Interviewer: The target is a cupin domain-containing protein from Rothia: MTDSLFPLGKPAPAGSFTGQAYMHPLAPSKELQSLAVTFEAEARTNWHTHDVGQLIVVTSGTCVYQLEGEEPKLLAPGEAFFFEPGINHWHGATSDGPMTHIAVTPFNDKGEFVNWGEPVDNATFKS

The starting minibinder is: MTLDEELEELFKDGNGTVDELEAIIKKHFPEQEAFHEFSVYFMMEKGSKNPFAGRVMFALRKRLIR

The two are predicted to dock like this:
Amino acid sequence: MTDSLFPLGKPAPAGSFTGQAYMHPLAPSKELQSLAVTFEAEARTNWHTHDVGQLIVVTSGTCVYQLEGEEPKLLAPGEAFFFEPGINHWHGATSDGPMTHIAVTPFNDKGEFVNWGEPVDNATFKS
Amino acid sequence: MTLDEELEELFKDGNGTVDELEAIIKKHFPEQEAFHEFSVYFMMEKGSKNPFAGRVMFALRKRLIR
């Protein structure tokens, strides 16, 4: 990881992720949160929604994501996905290795950007 | 007092204003860049557990970020 595009940053909040993930804040903004998020292999978010949505852009590794009620899907480096407002989903790294993505998450009027749900169990992750 | 201790005391029992938060922040973060990074982590971790504190930090961010 000596040539990473981003500093690793600090550990992500333990209650909202399975496995180890790290967050590095990007540009300051009144309107949105921007992060570089690095997941160790098999690490992933809980199920969650965003009131105003979230854009992710994969910069290294392979991202897996799943919208509630749909099959999991993959993103390669350079690929992106926009999670529409209110759509319950999760995302993380596959078992093949670590993954880093940019996350851009606009704030709602109260400065909120995420509504965390339940952890993604191994059965769901491996499905 | 550490920053964490000052902030915990500030937001205790639903208290805390943007002006009070600003005074504590400027004491500990003379540099705008360090404040920005701290405020992101604060909103991620503490703001999720105390939505009021999160809103006060959000208001301060809107005041200070250009």

Designer: Every structure and outcome here is a computed prediction, not a laboratory measurement.

Interviewer: The first candidate edits the binder with Y to D at position 41 and M to Y at 43, both in helix 3. Y41 hydrogen-bonds to the backbone of target K10 and M23 and lies against K10 and P25, while M43 rests on target F107. Does this sacrifice binding strength?

Designer: Yes, predicted strength drops, and no reliable pose emerges. Aspartate may be too short and polar to replace the ring, but either edit could be responsible.

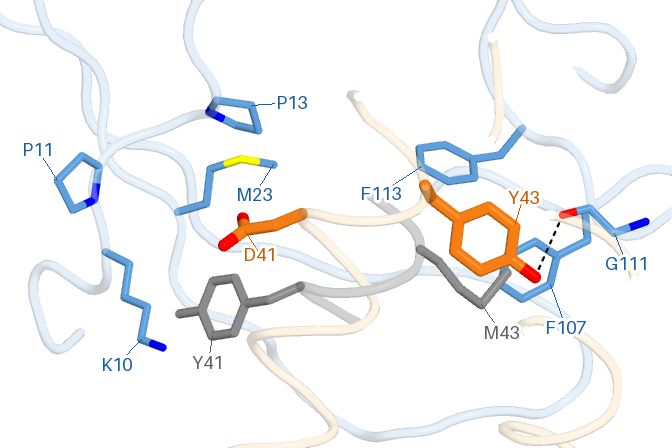
Y to D at 41 and M to Y at 43 near target K10, M23 and F107, with old side chains gray, new ones orange and target residues blue. Here and below, any dashes link polar atoms that lie close in one sampled model; the text follows the consensus of the predictions, so the two can differ.

Interviewer: With only M to Q at position 43, beside target F107, would binding be weaker or stronger?

Designer: Weaker, the prediction says, with the binder's placement uncertain. A polar amide probably suits that aromatic ring less than methionine does.

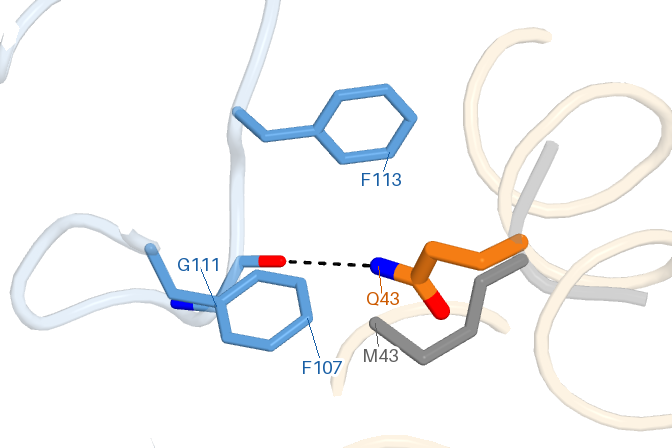
M to Q at 43, beside target F107 and F113.

Interviewer: What follows from M to E at that position, plus E to L at 37, which grazes target H24 and P25?

Designer: Modelled binding weakens, without a dependable pose. A charge beside target F107 is a plausible cause, though the leucine's effect cannot be separated.

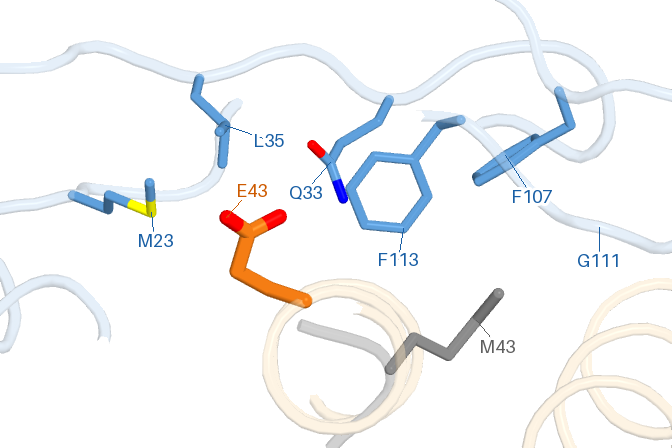
M to E at 43, overlaid on the earlier pose near target F107 and F113.

Interviewer: Next come Y to F at position 41 and I to Q at 65, a loop residue touching target P28, S29 and K30. How does this stack up?

Designer: Roughly level in prediction, so the start remains the current lead. F41 loses the hydrogen bonds but packs against target K10, M23 and P25, and Q65 keeps target P28 and K30. Binder E37 gains a salt bridge to target K10, M44 reaches target W116, and R61 moves its hydrogen bond from target S29 to Q33. Gains and losses may cancel.

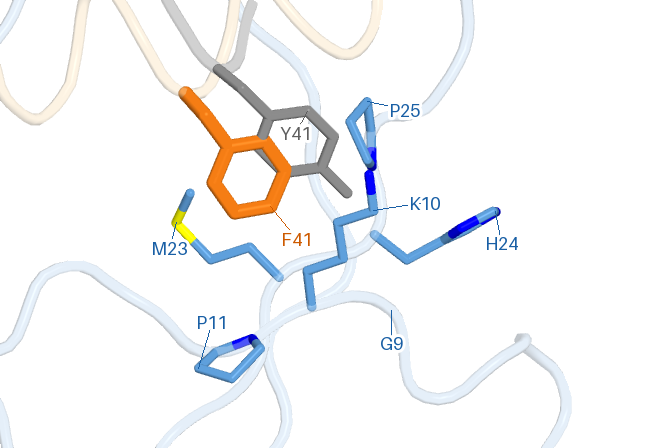
Y to F at 41, among target K10, M23 and P25.

Interviewer: Binder H36 hydrogen-bonds to target L26's backbone and leans on P28. Does H to M at position 36, with I to N at 65, cost strength?

Designer: Yes, it is expected to, and the pose is unresolved. Methionine cannot replicate histidine's hydrogen bond, and asparagine offers less nonpolar surface. Either could matter.

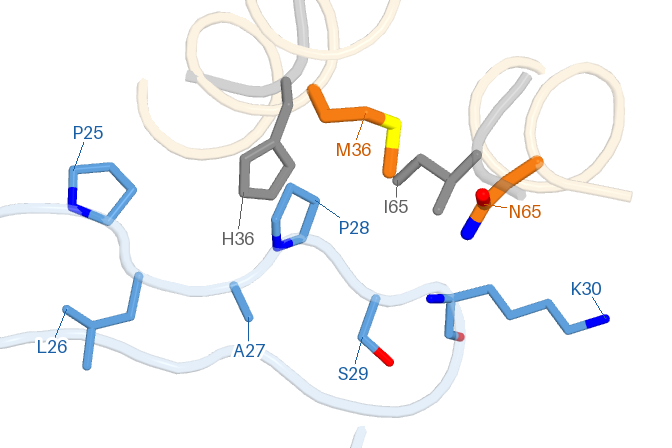
H to M at 36 and I to N at 65, near target L26, P28 and K30.

Interviewer: Would I to V at position 65 bind weaker or stronger alongside R to A at 55, a helix 4 residue that brushes target K110?

Designer: Weaker, by prediction, with no trustworthy placement. Valine may reach the target's P28 loop less well, or the arginine may matter more than its light contact suggests.

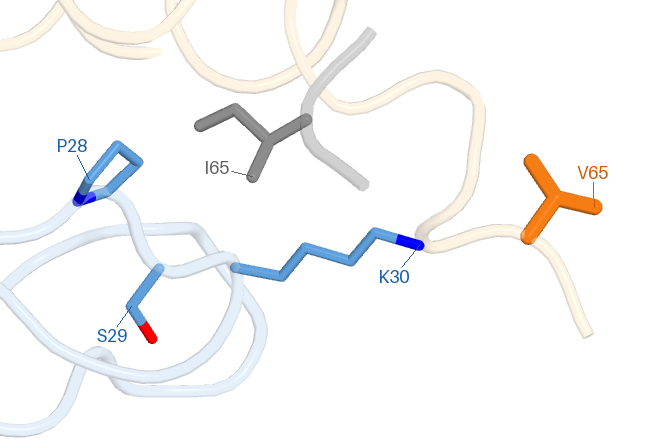
I to V at 65, overlaid on the earlier pose beside target P28, S29 and K30.

Interviewer: What happens with Y to E at position 41, replacing the ring on target K10 and P25, and K to W at 62, which skims target K30?

Designer: Computed binding becomes far weaker, and no clear pose forms. Losing the ring is a likely contributor, although the bulky tryptophan could also interfere.

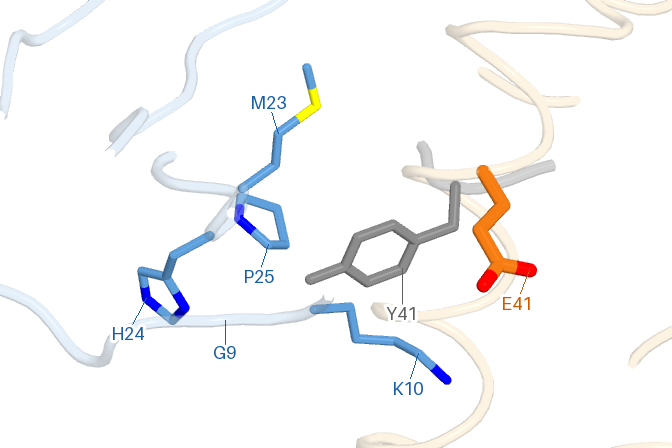
Y to E at 41, near target K10, M23 and P25.

Interviewer: Binder M44 sits against target M23 and F113. How does M to K at position 44 compare, paired with H to Y at 36, beside target L26 and P28?

Designer: Far behind the current lead in prediction, with its placement in doubt. Lysine would bring charge to a hydrophobic patch, and tyrosine may not fit histidine's site.

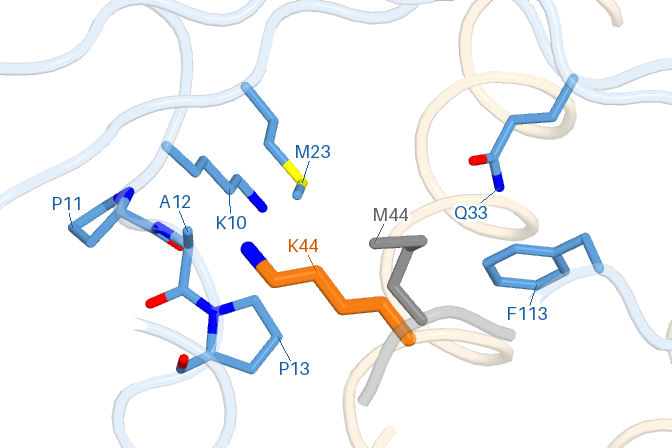
M to K at 44, overlaid on the earlier pose near target M23 and F113.

Interviewer: Does M to A at position 44, on that same patch, sacrifice strength when joined by Y to F at 41?

Designer: No, predicted strength improves, and both edits enter the current lead. F41 lies against target K10, M23 and P25, while A44 only grazes target P13, M23 and F113. Binder E37 again forms a salt bridge with target K10. The smaller residue may let the helix settle, but neither edit is tested alone.

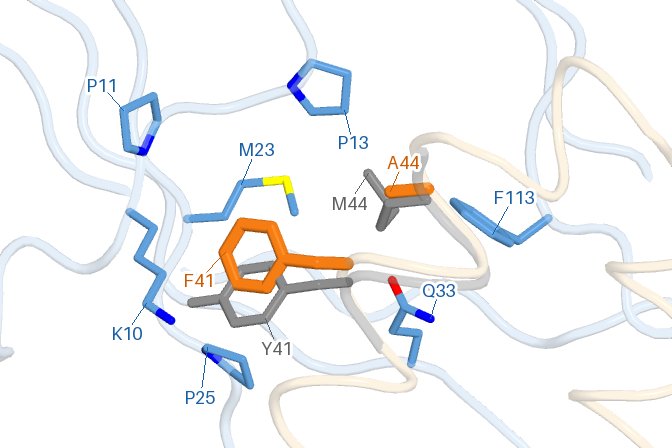
Y to F at 41 and M to A at 44, near target K10, M23, P25 and F113.

Interviewer: Binder V40 rests on target P25. Would V to K at position 40 bind weaker or stronger?

Designer: Far weaker is the prediction, with no convincing pose. A long, charged side chain probably fits poorly where compact valine meets proline.

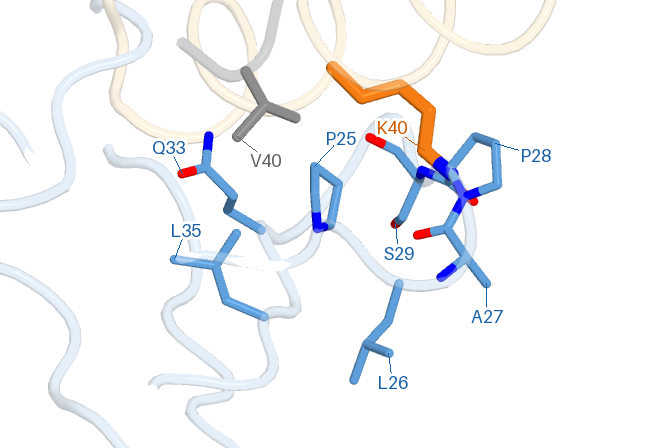
V to K at 40, overlaid on the earlier pose near target P25, Q33 and L35.

Interviewer: What is the consequence of F to I at position 41, where the ring spans target K10, M23 and P25?

Designer: Modelled binding falls sharply, and the pose becomes uncertain. Hydrophobicity alone seems insufficient, since branched isoleucine lacks the ring's reach and flat face.

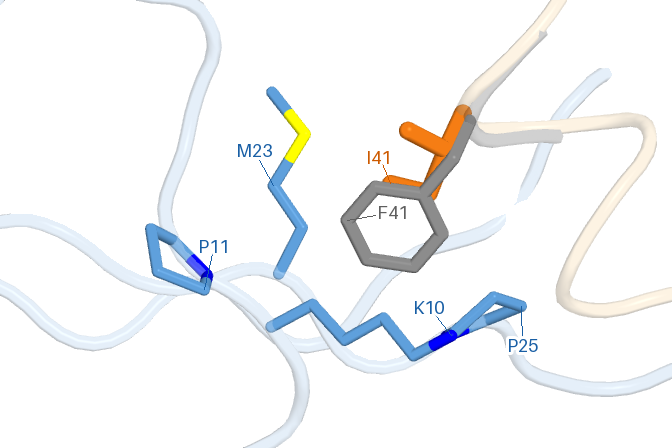
F to I at 41, beside target K10, M23 and P25.

Interviewer: How does A to M at position 44, now only lightly engaged, stack up together with K to Y at 46, which has no consistent target contact?

Designer: About level in prediction, so neither is kept. M44 packs against target P13, M23 and F113, and Y46 stays unengaged. Binder E37 and V40 add packing on target K10 and Q33, respectively. The extra contact brings no evident benefit.

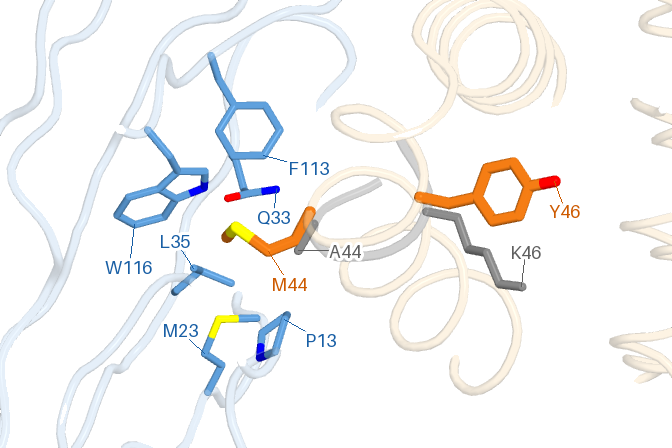
A to M at 44 and K to Y at 46, with target P13, M23 and F113.

Interviewer: Binder R61 hydrogen-bonds to target S29's backbone. Does R to E at position 61 cost strength, combined with V to S at 40, over target P25?

Designer: Yes, a large loss is predicted, leaving no settled pose. Glutamate cannot donate that hydrogen bond, and serine gives up nonpolar packing. Both may contribute.

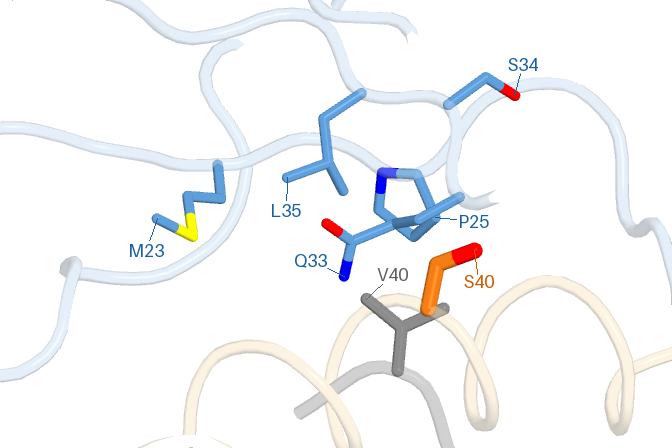
V to S at 40, near target P25, Q33 and L35.

Interviewer: Binder S48, in helix 3, has no lasting target contact. Would S to Q at position 48 bind weaker or stronger?

Designer: Stronger, as modelled, and it joins the current lead. Q48 packs against target W116, presumably through its greater reach, although binder M43 loses its contact with target F107 here.

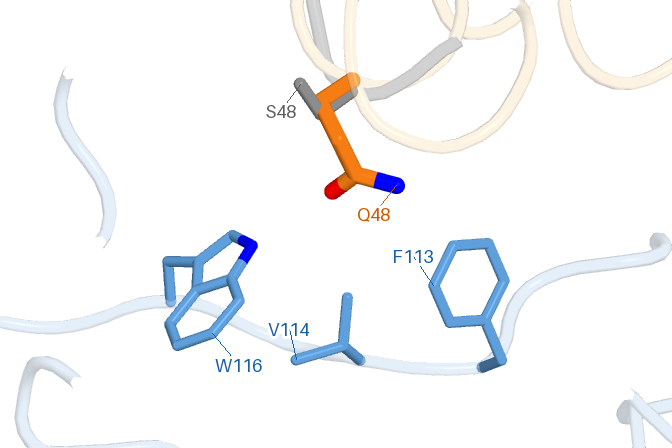
S to Q at 48, beside target F113, V114 and W116.

Interviewer: What comes of L to V at position 3, in helix 1, and A to E at 59, in helix 4? Neither residue steadily touches the target.

Designer: Predicted binding strengthens, so both are carried forward. The new residues make no steady contact either, so the interface does not explain the gain.

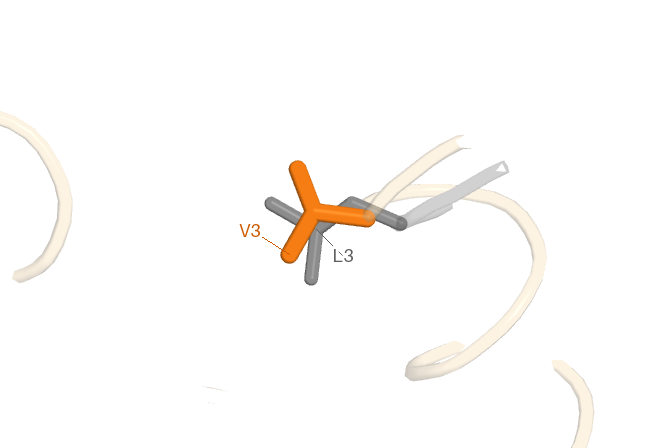
L to V at 3, with no target residue close enough to draw.

Interviewer: How does F to Y at position 41, against target K10, M23 and P25, compare when paired with V to L at 56, which lies off the interface?

Designer: Behind the current lead in prediction. Y41 regains its backbone hydrogen bonds to target K10 and M23, and L56 remains unengaged. Binder A44 packs against target M23, and I65's backbone bonds to target K30, but E37's salt bridge disappears. That loss may outweigh the additions, though leucine could share the blame.

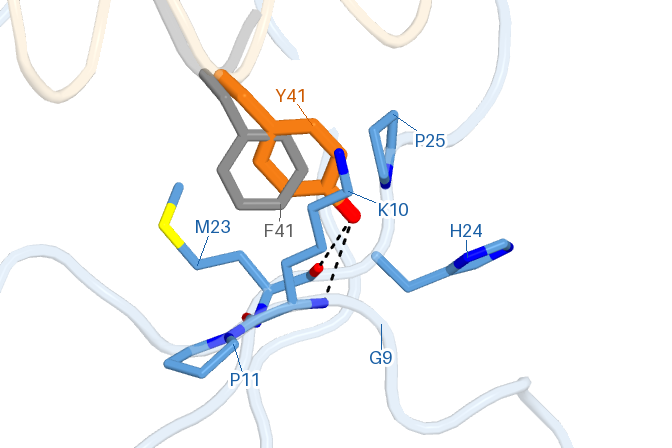
F to Y at 41, among target K10, M23 and P25.

Interviewer: Which design is best overall?

Designer: The one carrying V3, F41, A44, Q48 and E59, which is predicted to bind far better than the start: MTVDEELEELFKDGNGTVDELEAIIKKHFPEQEAFHEFSVFFMAEKGQKNPFAGRVMFELRKRLIR

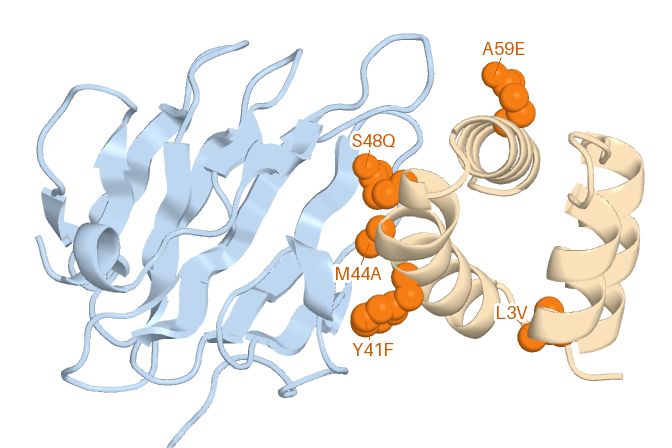
The final complex, with the target pale blue, the binder pale orange and side chains that differ from the start as orange spheres.

Interviewer: What does this target want from a binder?

Designer: The predictions favor an aromatic ring at binder position 41, preferably phenylalanine, against target K10, M23 and P25, with binder E37 forming a salt bridge to that lysine. They favor compact, nonpolar valine at 40 on target P25, and methionine at 43, which touches target F107 again in the final model. Position 44 accepts alanine or methionine. Glutamine helps at 48, though its contact with target W116 is not evident in the final model.

Binder H36 and R61 supply hydrogen bonds to the target backbone at L26 and S29, and I65 covers the target's P28 loop. Binder F58, never varied, rests on target F107, K110 and G111.

The predictions disfavor lysine at 40, polar replacements at 43 and losing the ring at 41. Less certainly, because the edits come paired, they also argue against charge at 44 and replacing H36 or R61.